# Side-chain swaps in an antibody Fv against a bacterial DNA-binding protein

Our target is a DNA-binding protein from Pseudomonadota, or possibly one domain of it.

Target sequence: MTTTNEIADKIAAEQSLTKAQAKTIVESVFKQITDAALAGAETSIPSFGKFKLKDTPEREGRNPATGATIKIAASKKLTFTPGKAVKDALNG

Starting Fv: VH: QVQLVQSGAEVKKPGASVKVSCKASGYGATENMMHWVRQAPGQGLEWMGYIQMLVGLTKYHQNFKDRVTMTRDTSISTAYMELSRLRSDDTAVYYCARNNPFDLDSLAMYYWGQGTTVTVSS VL: DIVMSQSPSSLSASVGDRVTITCKSSQSLYDSEVKRGHLAWYQQKPGKSPKLLIYWASDLHSGVPDRFSGSGSGTDFTLTISSLQPEDFATYYCQQDYKNITFGQGTKLEIK

Modelled complex:
Amino acid sequence: MTTTNEIADKIAAEQSLTKAQAKTIVESVFKQITDAALAGAETSIPSFGKFKLKDTPEREGRNPATGATIKIAASKKLTFTPGKAVKDALNG
Amino acid sequence: QVQLVQSGAEVKKPGASVKVSCKASGYGATENMMHWVRQAPGQGLEWMGYIQMLVGLTKYHQNFKDRVTMTRDTSISTAYMELSRLRSDDTAVYYCARNNPFDLDSLAMYYWGQGTTVTVSS
Amino acid sequence: DIVMSQSPSSLSASVGDRVTITCKSSQSLYDSEVKRGHLAWYQQKPGKSPKLLIYWASDLHSGVPDRFSGSGSGTDFTLTISSLQPEDFATYYCQQDYKNITFGQGTKLEIK
């Protein structure tokens, strides 16, 4: 498993930054992606993929024991959709 | 305006290699995918592969995978296609082309280079 | 590879004619997530690079005259020119991008 610290450490070595500087940069990238999503905007990494907020609306279900209608709450997800090149690299 | 400018015509002997360049001008050149498509005289279009400029992912058509190498230099917004072990039936016009990088699901080619004529003759 | 078969291979027509070119794929190009077919149409004039006309089977590319239209979503696709103009005499190619990329063999449209 690769962590943000491991990513930041490699950037620090490659770019002659301190580990703290590199870590701040990496964290800022994900903060900005998150802030855009919370504001309803997408973050597009051209030809690589995009981050967006996906809304799952409130819907009805049934209690299997009683057959009664129940409500399933709306939810929000931050999703990533890969572009064609990434999908191709993963699936050959 | 996005413009793709390719290197000049080449004459090669069988067995040689050719390396064609394609320089993109305009915004987003380093963030695009670059496709290579060739057209033999009087024939149709043949897709050879692409390179994704951001991280350098490539995909080659099976007919070329043993002979083609696609590279990029993002500092000058330039993609390269090198075809080795040339034969006479590699004589063609070689185009670079790019898709819309913001349409993640389509590879329709919005912009095309002017083409580079490669002639392979004994 | 997905085979793309164009019909006809060539045709002659006059200015003002309605022209239809077909493209058939060896398998469905339909994308159930996007709900559209993975097909583009290109125009190519002698000595020139191809020019995109249609993407996603029916979406007209910016700057392309509205006499051009596309239809289809599965295996059968059509490019239509509603009233042929002198500048429309060219070779036309379809292209799939569902799996890799393949082009049709082309349709040459000539002046009668």

Every structure and outcome you will meet here is a computational prediction, and none comes from an assay.

## 1. H:Leu104Ser/L:Asp97Trp

We begin in the two CDR3 loops. H: and L: mark the binder's heavy and light chains, each numbered sequentially, and target residues carry no prefix. H:Leu104 lies against Gly49, Lys50 and Gly83, and both it and L:Asp97 hydrogen-bond to Lys84 through their backbones.

Scoring this pair of swaps suggests unchanged binding, so the starting design remains our parent, the best so far. Serine gives up leucine's packing but keeps the backbone bond, while tryptophan settles against Lys84. A loss and a gain may be cancelling.

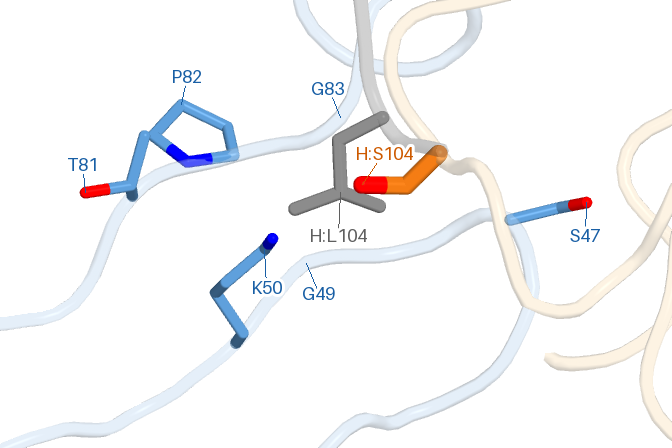
H:Leu104Ser near Gly49, Lys50 and Gly83, with the old side chain gray, the new one orange and target residues blue. Here and below, any dashes link polar atoms that lie close in one sampled model; only those that persist from model to model count as bonds in the text.

## 2. H:Leu104Tyr/L:Asp97Glu

Take the same two neighbors of Lys84, and this time make the leucine aromatic and lengthen the acid.

Predicted affinity shows no real departure from the parent. Tyrosine retains leucine's contacts and adds a hydrogen bond to Ser44, and glutamate keeps the backbone bond to Lys84. Perhaps the extra bond merely replaces one with water.

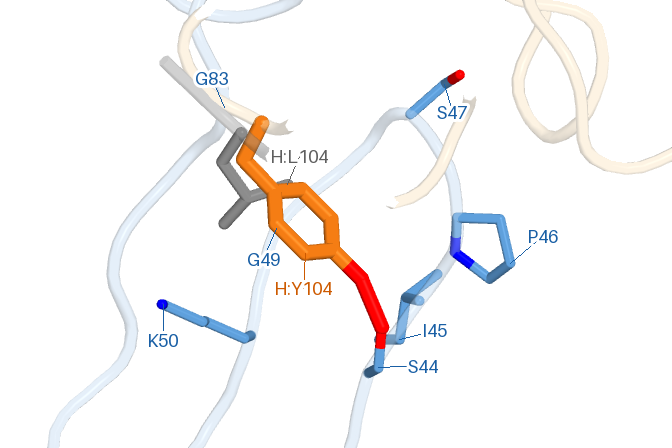
H:Leu104Tyr with Ser44, Gly49, Lys50 and Gly83.

## 3. H:Leu54Ile/H:Leu104Ile

Now we change only the branching of two leucines: H:Leu54 in CDR-H2, which rests on Phe48, and H:Leu104, over Gly49 and Lys50.

As for this variant, it is expected to bind much like the parent. H:Ile104 reproduces leucine's contacts, while H:Ile54 only grazes Ile45, Pro46 and Phe48. Close packing from position 54 seems dispensable here.

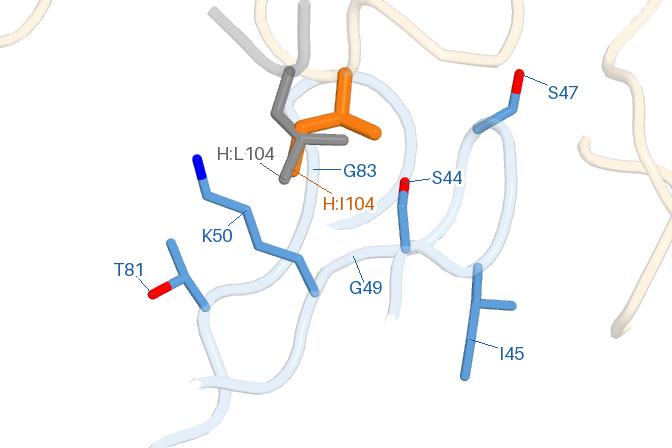
H:Leu104Ile beside Gly49, Lys50 and Gly83.

## 4. H:Glu31Asp

In CDR-H1, H:Glu31 just brushes Pro46, in a target loop. We shorten it by one carbon.

Here's what that does in the model: it leaves affinity about the same. Aspartate brushes Pro46 too, and neighboring H:Asn32 gains a hydrogen bond to Ser47. With the charge preserved and so little contact, there is probably little at stake.

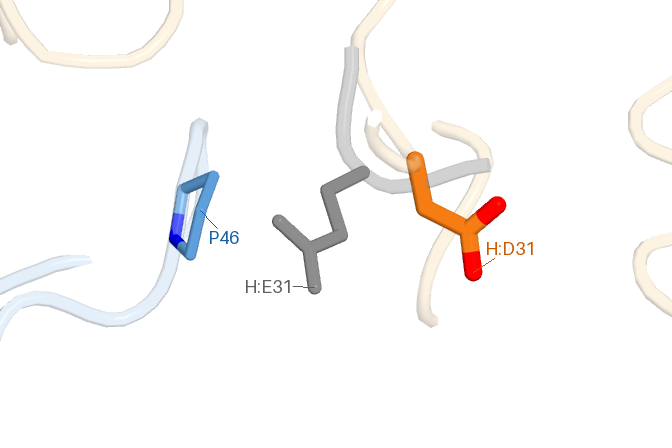
H:Glu31Asp next to Pro46.

## 5. H:Tyr50Leu

H:Tyr50, in CDR-H2, faces the target's helix, leaning on Ala85 and hydrogen-bonding to Asp88. Leucine has neither its ring nor its hydroxyl.

The calculation suggests essentially unchanged binding. Yet leucine makes no lasting contact with the target, and H:Lys59 stops packing against Asp88. H:Asn99 gains a hydrogen bond to Ser47, which may compensate, or the tyrosine may contribute little in this parent.

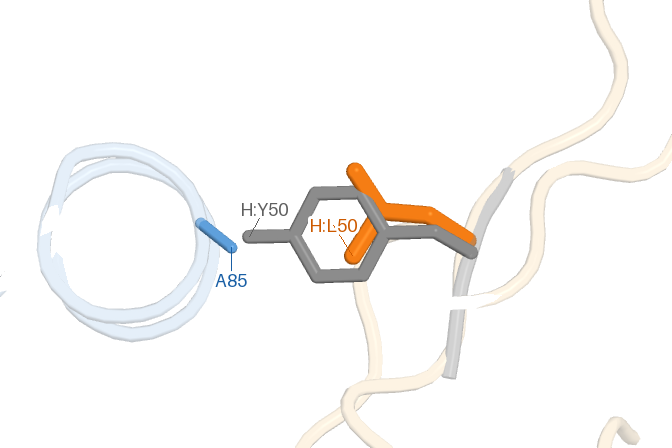
H:Tyr50Leu near Ala85, with the old binder laid onto the new pose.

## 6. H:Tyr50Arg/H:Lys59His

Stay with that tyrosine and add its CDR-H2 neighbor H:Lys59, which forms a salt bridge with Asp88. Both partners of that aspartate change together.

On predicted affinity, we see a decline from the parent. No reliable bound arrangement emerges, so we have no new contacts to read. Histidine is shorter than lysine and mostly uncharged, which could cost the salt bridge, but we cannot single out either swap.

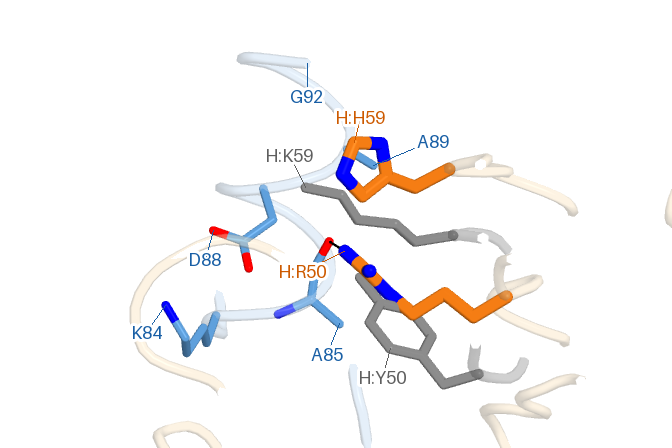
H:Tyr50Arg/H:Lys59His with Ala85, Asp88 and Ala89.

## 7. L:Asp97Asn

Back in CDR-L3, L:Asp97 bonds to Lys84 through its backbone. Asparagine keeps roughly its shape and removes its charge.

With this swap, the binder is predicted to hold the target more tightly, and the variant becomes the parent. Asparagine only skims Lys84, while H:Asn99 gains a hydrogen bond to Ser47. That same bond appears in variants that bring no benefit, so the contacts don't explain the gain.

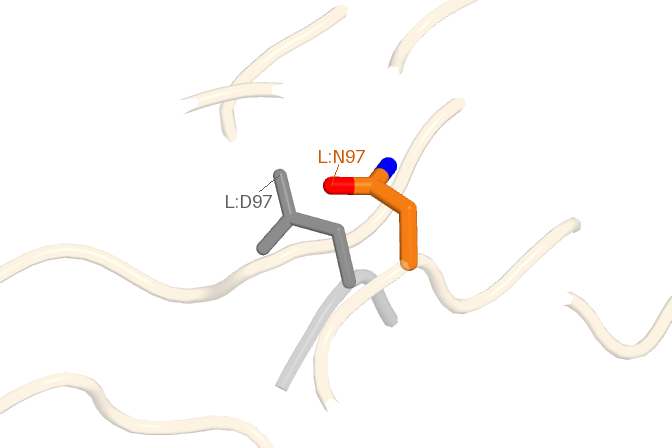
L:Asp97Asn, with no target residue close enough to be drawn.

## 8. H:Lys59Arg/H:Asp105Val

In this parent, H:Lys59 hydrogen-bonds to the backbone of Asp88 and lies along Asp88, Ala89 and Gly92. H:Asp105, in CDR-H3, makes only glancing contact with Lys84.

Here's what the pair does: it lowers predicted affinity. Arginine keeps the bond but loses the packing against Ala89, and H:Tyr50 loses its bond to that residue's backbone. Valine still hardly reaches Lys84. The cost could be a poorer fit along the helix, or a nonpolar group left in water.

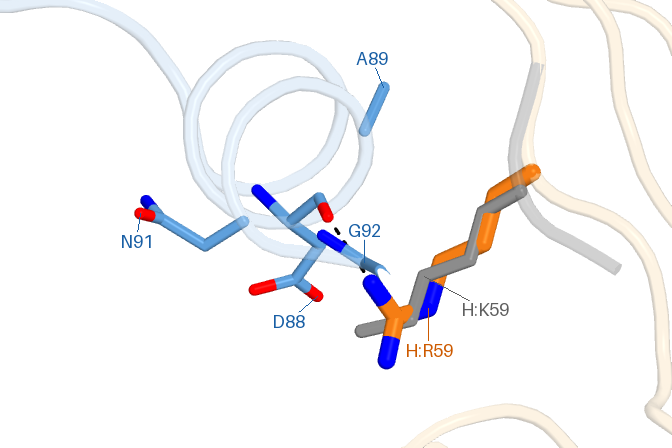
H:Lys59Arg beside Asp88, Ala89 and Gly92.

## 9. L:His38Trp

L:His38, in CDR-L1, sits against Lys84. Tryptophan puts a larger, less polar ring there.

Scoring the swap suggests poorer binding. Tryptophan still sits against Lys84, so the contacts offer no clear cause. Its bulk may be awkward where several binder residues converge on one lysine.

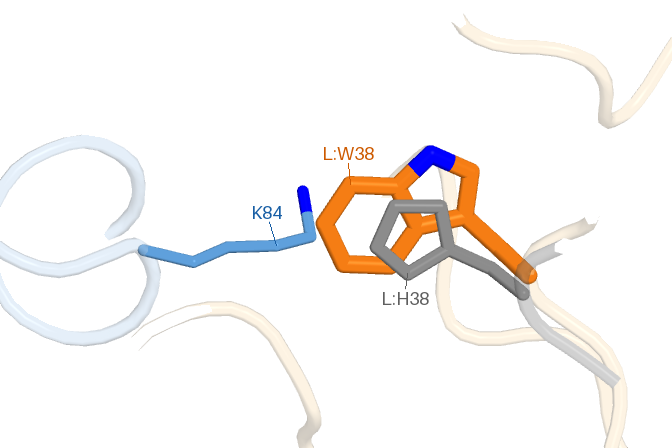
L:His38Trp next to Lys84.

## 10. H:Met33Asn/L:Tyr98Gln

Here two large side chains become amides. H:Met33 in CDR-H1 touches Ala85, and L:Tyr98 in CDR-L3 offers a backbone hydrogen bond to Lys84.

Computed affinity stays about level with the parent. H:Asn33 has only faint contact with Ser47 and Ala85, and H:Asn99 loses its bond to Ser47, while L:Asn97 gains a backbone bond to Lys84. Glutamine preserves the bond from position 98, plausibly because a backbone bond needs no particular side chain.

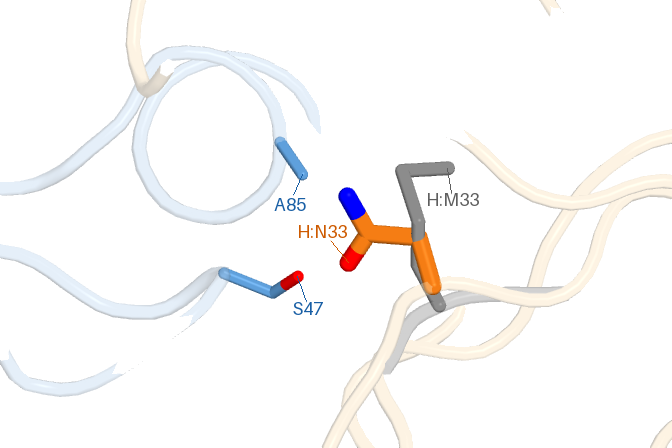
H:Met33Asn with Ser47 and Ala85.

## 11. H:Gln52Ile/L:Gly37Asn

H:Gln52, in CDR-H2, touches Ser47 and hydrogen-bonds to its backbone, a bond isoleucine's side chain cannot make. L:Gly37, in CDR-L1, has no consistent contact with the target.

As for this pair, it is modelled to bind more tightly, and we carry both swaps forward. Isoleucine nestles against Ala85 and Val86, and H:Leu57 gains contact with Ala89. L:Asn37 still makes no lasting contact. Matching a nonpolar face of the helix is the likely benefit, although no variant separates the two swaps.

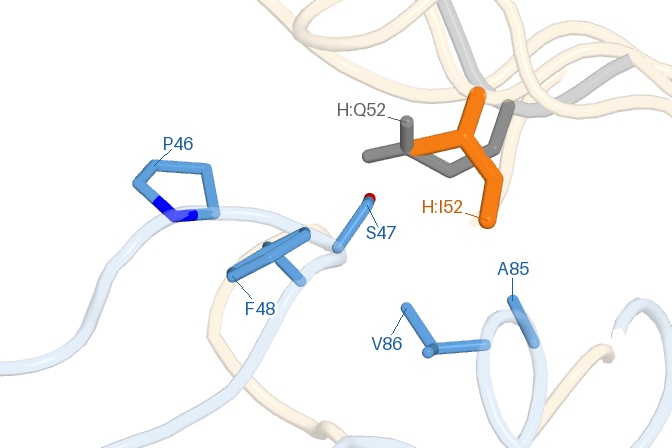
H:Gln52Ile among Ser47, Phe48, Ala85 and Val86.

## 12. L:Asn97Asp/L:Tyr98Arg

Now L:Asn97, which skims Lys84, returns to aspartate, and L:Tyr98, with its backbone bond to Lys84, becomes arginine.

Here's what that does: it keeps predicted affinity about where it is, and the parent stays. Both new residues bond to Lys84 through their backbones. Why no penalty for restoring the aspartate? Arginine might offset its charge, or the position might matter less in this parent.

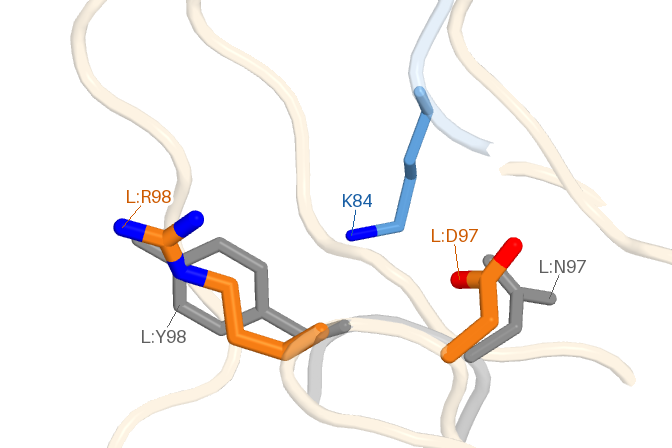
L:Asn97Asp/L:Tyr98Arg near Lys84.

## 13. H:Met33Gly/H:Tyr50Trp

H:Met33 now spans Ser47 and Ala85, with a backbone bond to Ser47. H:Tyr50 rests on Ala85 and hydrogen-bonds to its backbone. We remove one side chain and enlarge the other.

The calculation suggests far poorer binding. Glycine keeps the backbone bond but loses the packing, while tryptophan keeps the packing but loses the hydrogen bond. A gap and a floppier CDR-H1 could be responsible, and so could the bulkier ring.

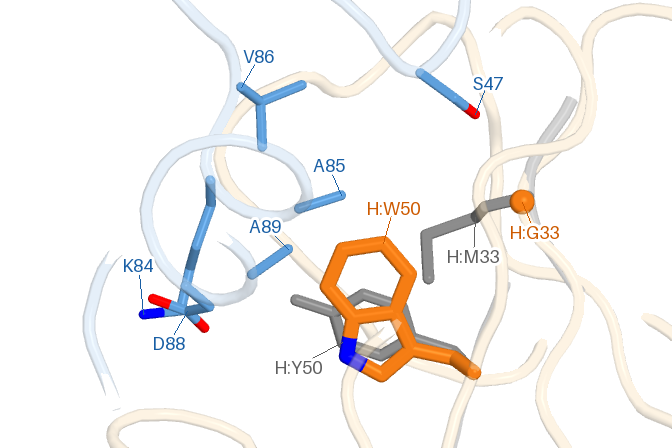
H:Met33Gly/H:Tyr50Trp with Ser47, Ala85 and Ala89.

## 14. H:Leu104Trp

In the current parent, H:Leu104 covers Ser47, Gly49 and Lys50, and bonds backbone to backbone with Lys84. This time it changes alone.

Predicted affinity declines from the parent. Tryptophan keeps the backbone bond and the contacts with Gly49 and Lys50, but touches Ser44 in place of Ser47. Its broad, rigid ring probably fits this stretch of strand less comfortably than leucine does.

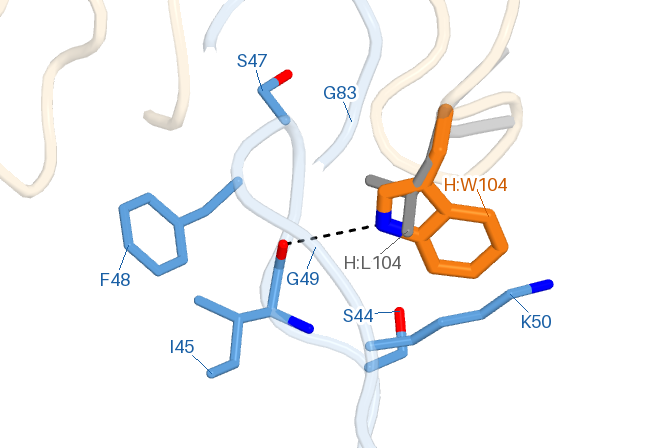
H:Leu104Trp beside Ser44, Ser47, Gly49 and Lys50.

## 15. H:Pro101Phe/H:Leu104Lys

Also in CDR-H3, H:Pro101 lies against Pro46 and shares a backbone hydrogen bond with Ser47. We make it aromatic, and put a charge where H:Leu104 meets Lys50.

This variant is expected to bind far more loosely. Phenylalanine still meets Pro46, but the backbone bonds from these positions to Ser47 and Lys84 both vanish, and lysine merely grazes Ser44. A new salt bridge from L:Glu33 to Lys87 is no rescue. Losing proline may unsettle the loop, and lysine may be repelled by the target's nearby lysines.

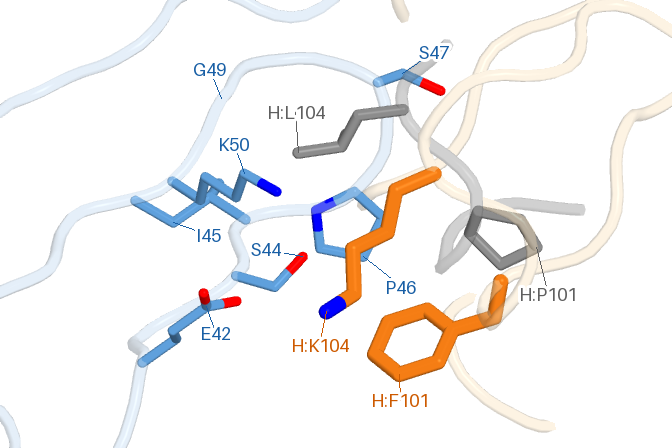
H:Pro101Phe/H:Leu104Lys with Ser44, Pro46, Ser47 and Lys50.

## 16. H:Asn32Ala/H:Met33Val

In CDR-H1, H:Asn32 lightly touches Ser47, while H:Met33 contacts Ser47 and Ala85 and bonds to the serine through its backbone. Both side chains get smaller.

Here's what the pair does: it raises predicted affinity, giving us a new parent. Alanine stays in light contact with Ser47, and valine keeps the backbone bond without methionine's packing. Next door, H:Glu31 gains contact with Pro46 and a backbone bond to Ser47. The loop may be settling closer to the target, though neither swap can claim that alone.

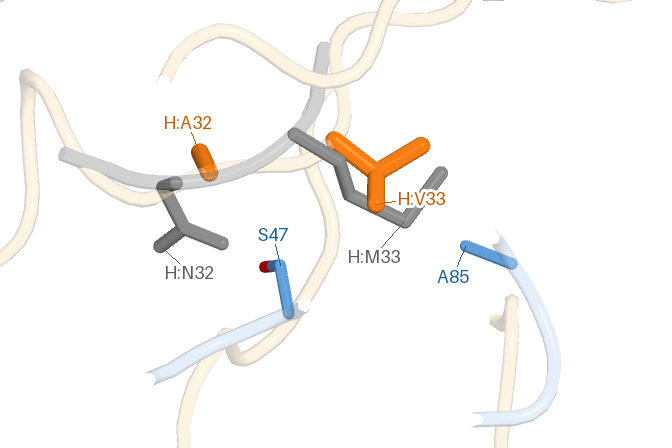
H:Asn32Ala/H:Met33Val near Ser47 and Ala85.

## 17. H:Val33Ala/H:Leu104Tyr

We trim H:Val33, whose backbone bonds to Ser47, and try tyrosine again at H:Leu104, which now covers Pro46, Ser47, Gly49 and Lys50.

Scoring this variant suggests much poorer binding. Both positions keep their backbone bonds, but H:Glu31 loses its bond to Ser47, and tyrosine trades Pro46 and Ser47 for Ser44 and Gly83. Tyrosine is tolerated in variant 2, so valine's branching may be what supports CDR-H1. The parent differs, however, and either swap could be responsible.

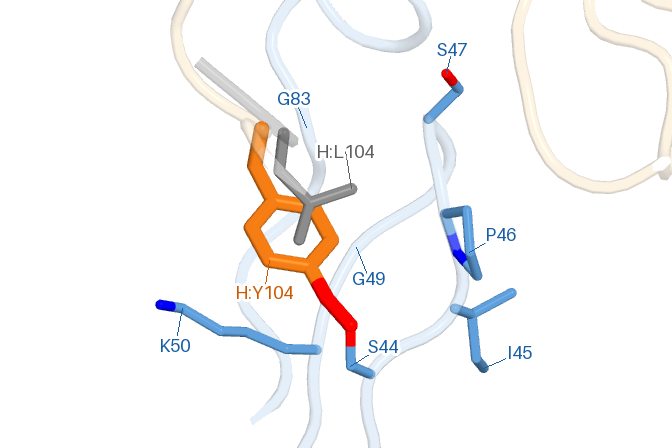
H:Leu104Tyr among Ser44, Pro46, Ser47, Gly49, Lys50 and Gly83.

## What this target wants from a binder

The best design overall is variant 16, which carries H:Asn32Ala/H:Met33Val/H:Gln52Ile/L:Gly37Asn/L:Asp97Asn. It is predicted to bind far better than the start, and its interface is modelled with confidence.

Final Fv: VH: QVQLVQSGAEVKKPGASVKVSCKASGYGATEAVMHWVRQAPGQGLEWMGYIIMLVGLTKYHQNFKDRVTMTRDTSISTAYMELSRLRSDDTAVYYCARNNPFDLDSLAMYYWGQGTTVTVSS VL: DIVMSQSPSSLSASVGDRVTITCKSSQSLYDSEVKRNHLAWYQQKPGKSPKLLIYWASDLHSGVPDRFSGSGSGTDFTLTISSLQPEDFATYYCQQNYKNITFGQGTKLEIK

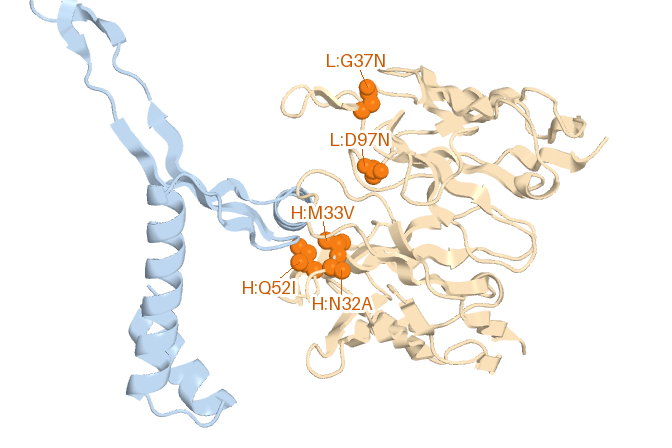
The whole final complex, with the target pale blue, the binder pale orange and side chains that differ from the start as orange spheres.

So what should you take away? The predictions favor a binder that holds Ser47 and Lys84 with its backbone. H:Glu31, H:Val33 and H:Pro101 bond this way to Ser47, and H:Leu104 and L:Tyr98 to Lys84. The preferred side chains plausibly position those bonds: alanine with valine at H:32 and H:33, and proline at H:101. At H:104, leucine covers the target's loop and strand, and no variant replacing it comes out ahead.

Along the helix, the predictions favor nonpolar side chains, with H:Ile52 and H:Leu57 together covering Ala85, Val86, Ala89 and Leu90, while H:Tyr50 and H:Lys59 hydrogen-bond to the target's backbone. In the light chain they favor histidine at L:38 and, with less clear cause, asparagine at L:97, whereas L:98 appears tolerant.

They disfavor tryptophan at H:104 or L:38. The other warnings come from paired swaps, so hold them more loosely: avoid shrinking H:33 to alanine or glycine, putting arginine or tryptophan at H:50, replacing H:Lys59 or H:Asp105, and giving up H:Pro101 while placing a positive charge at H:104.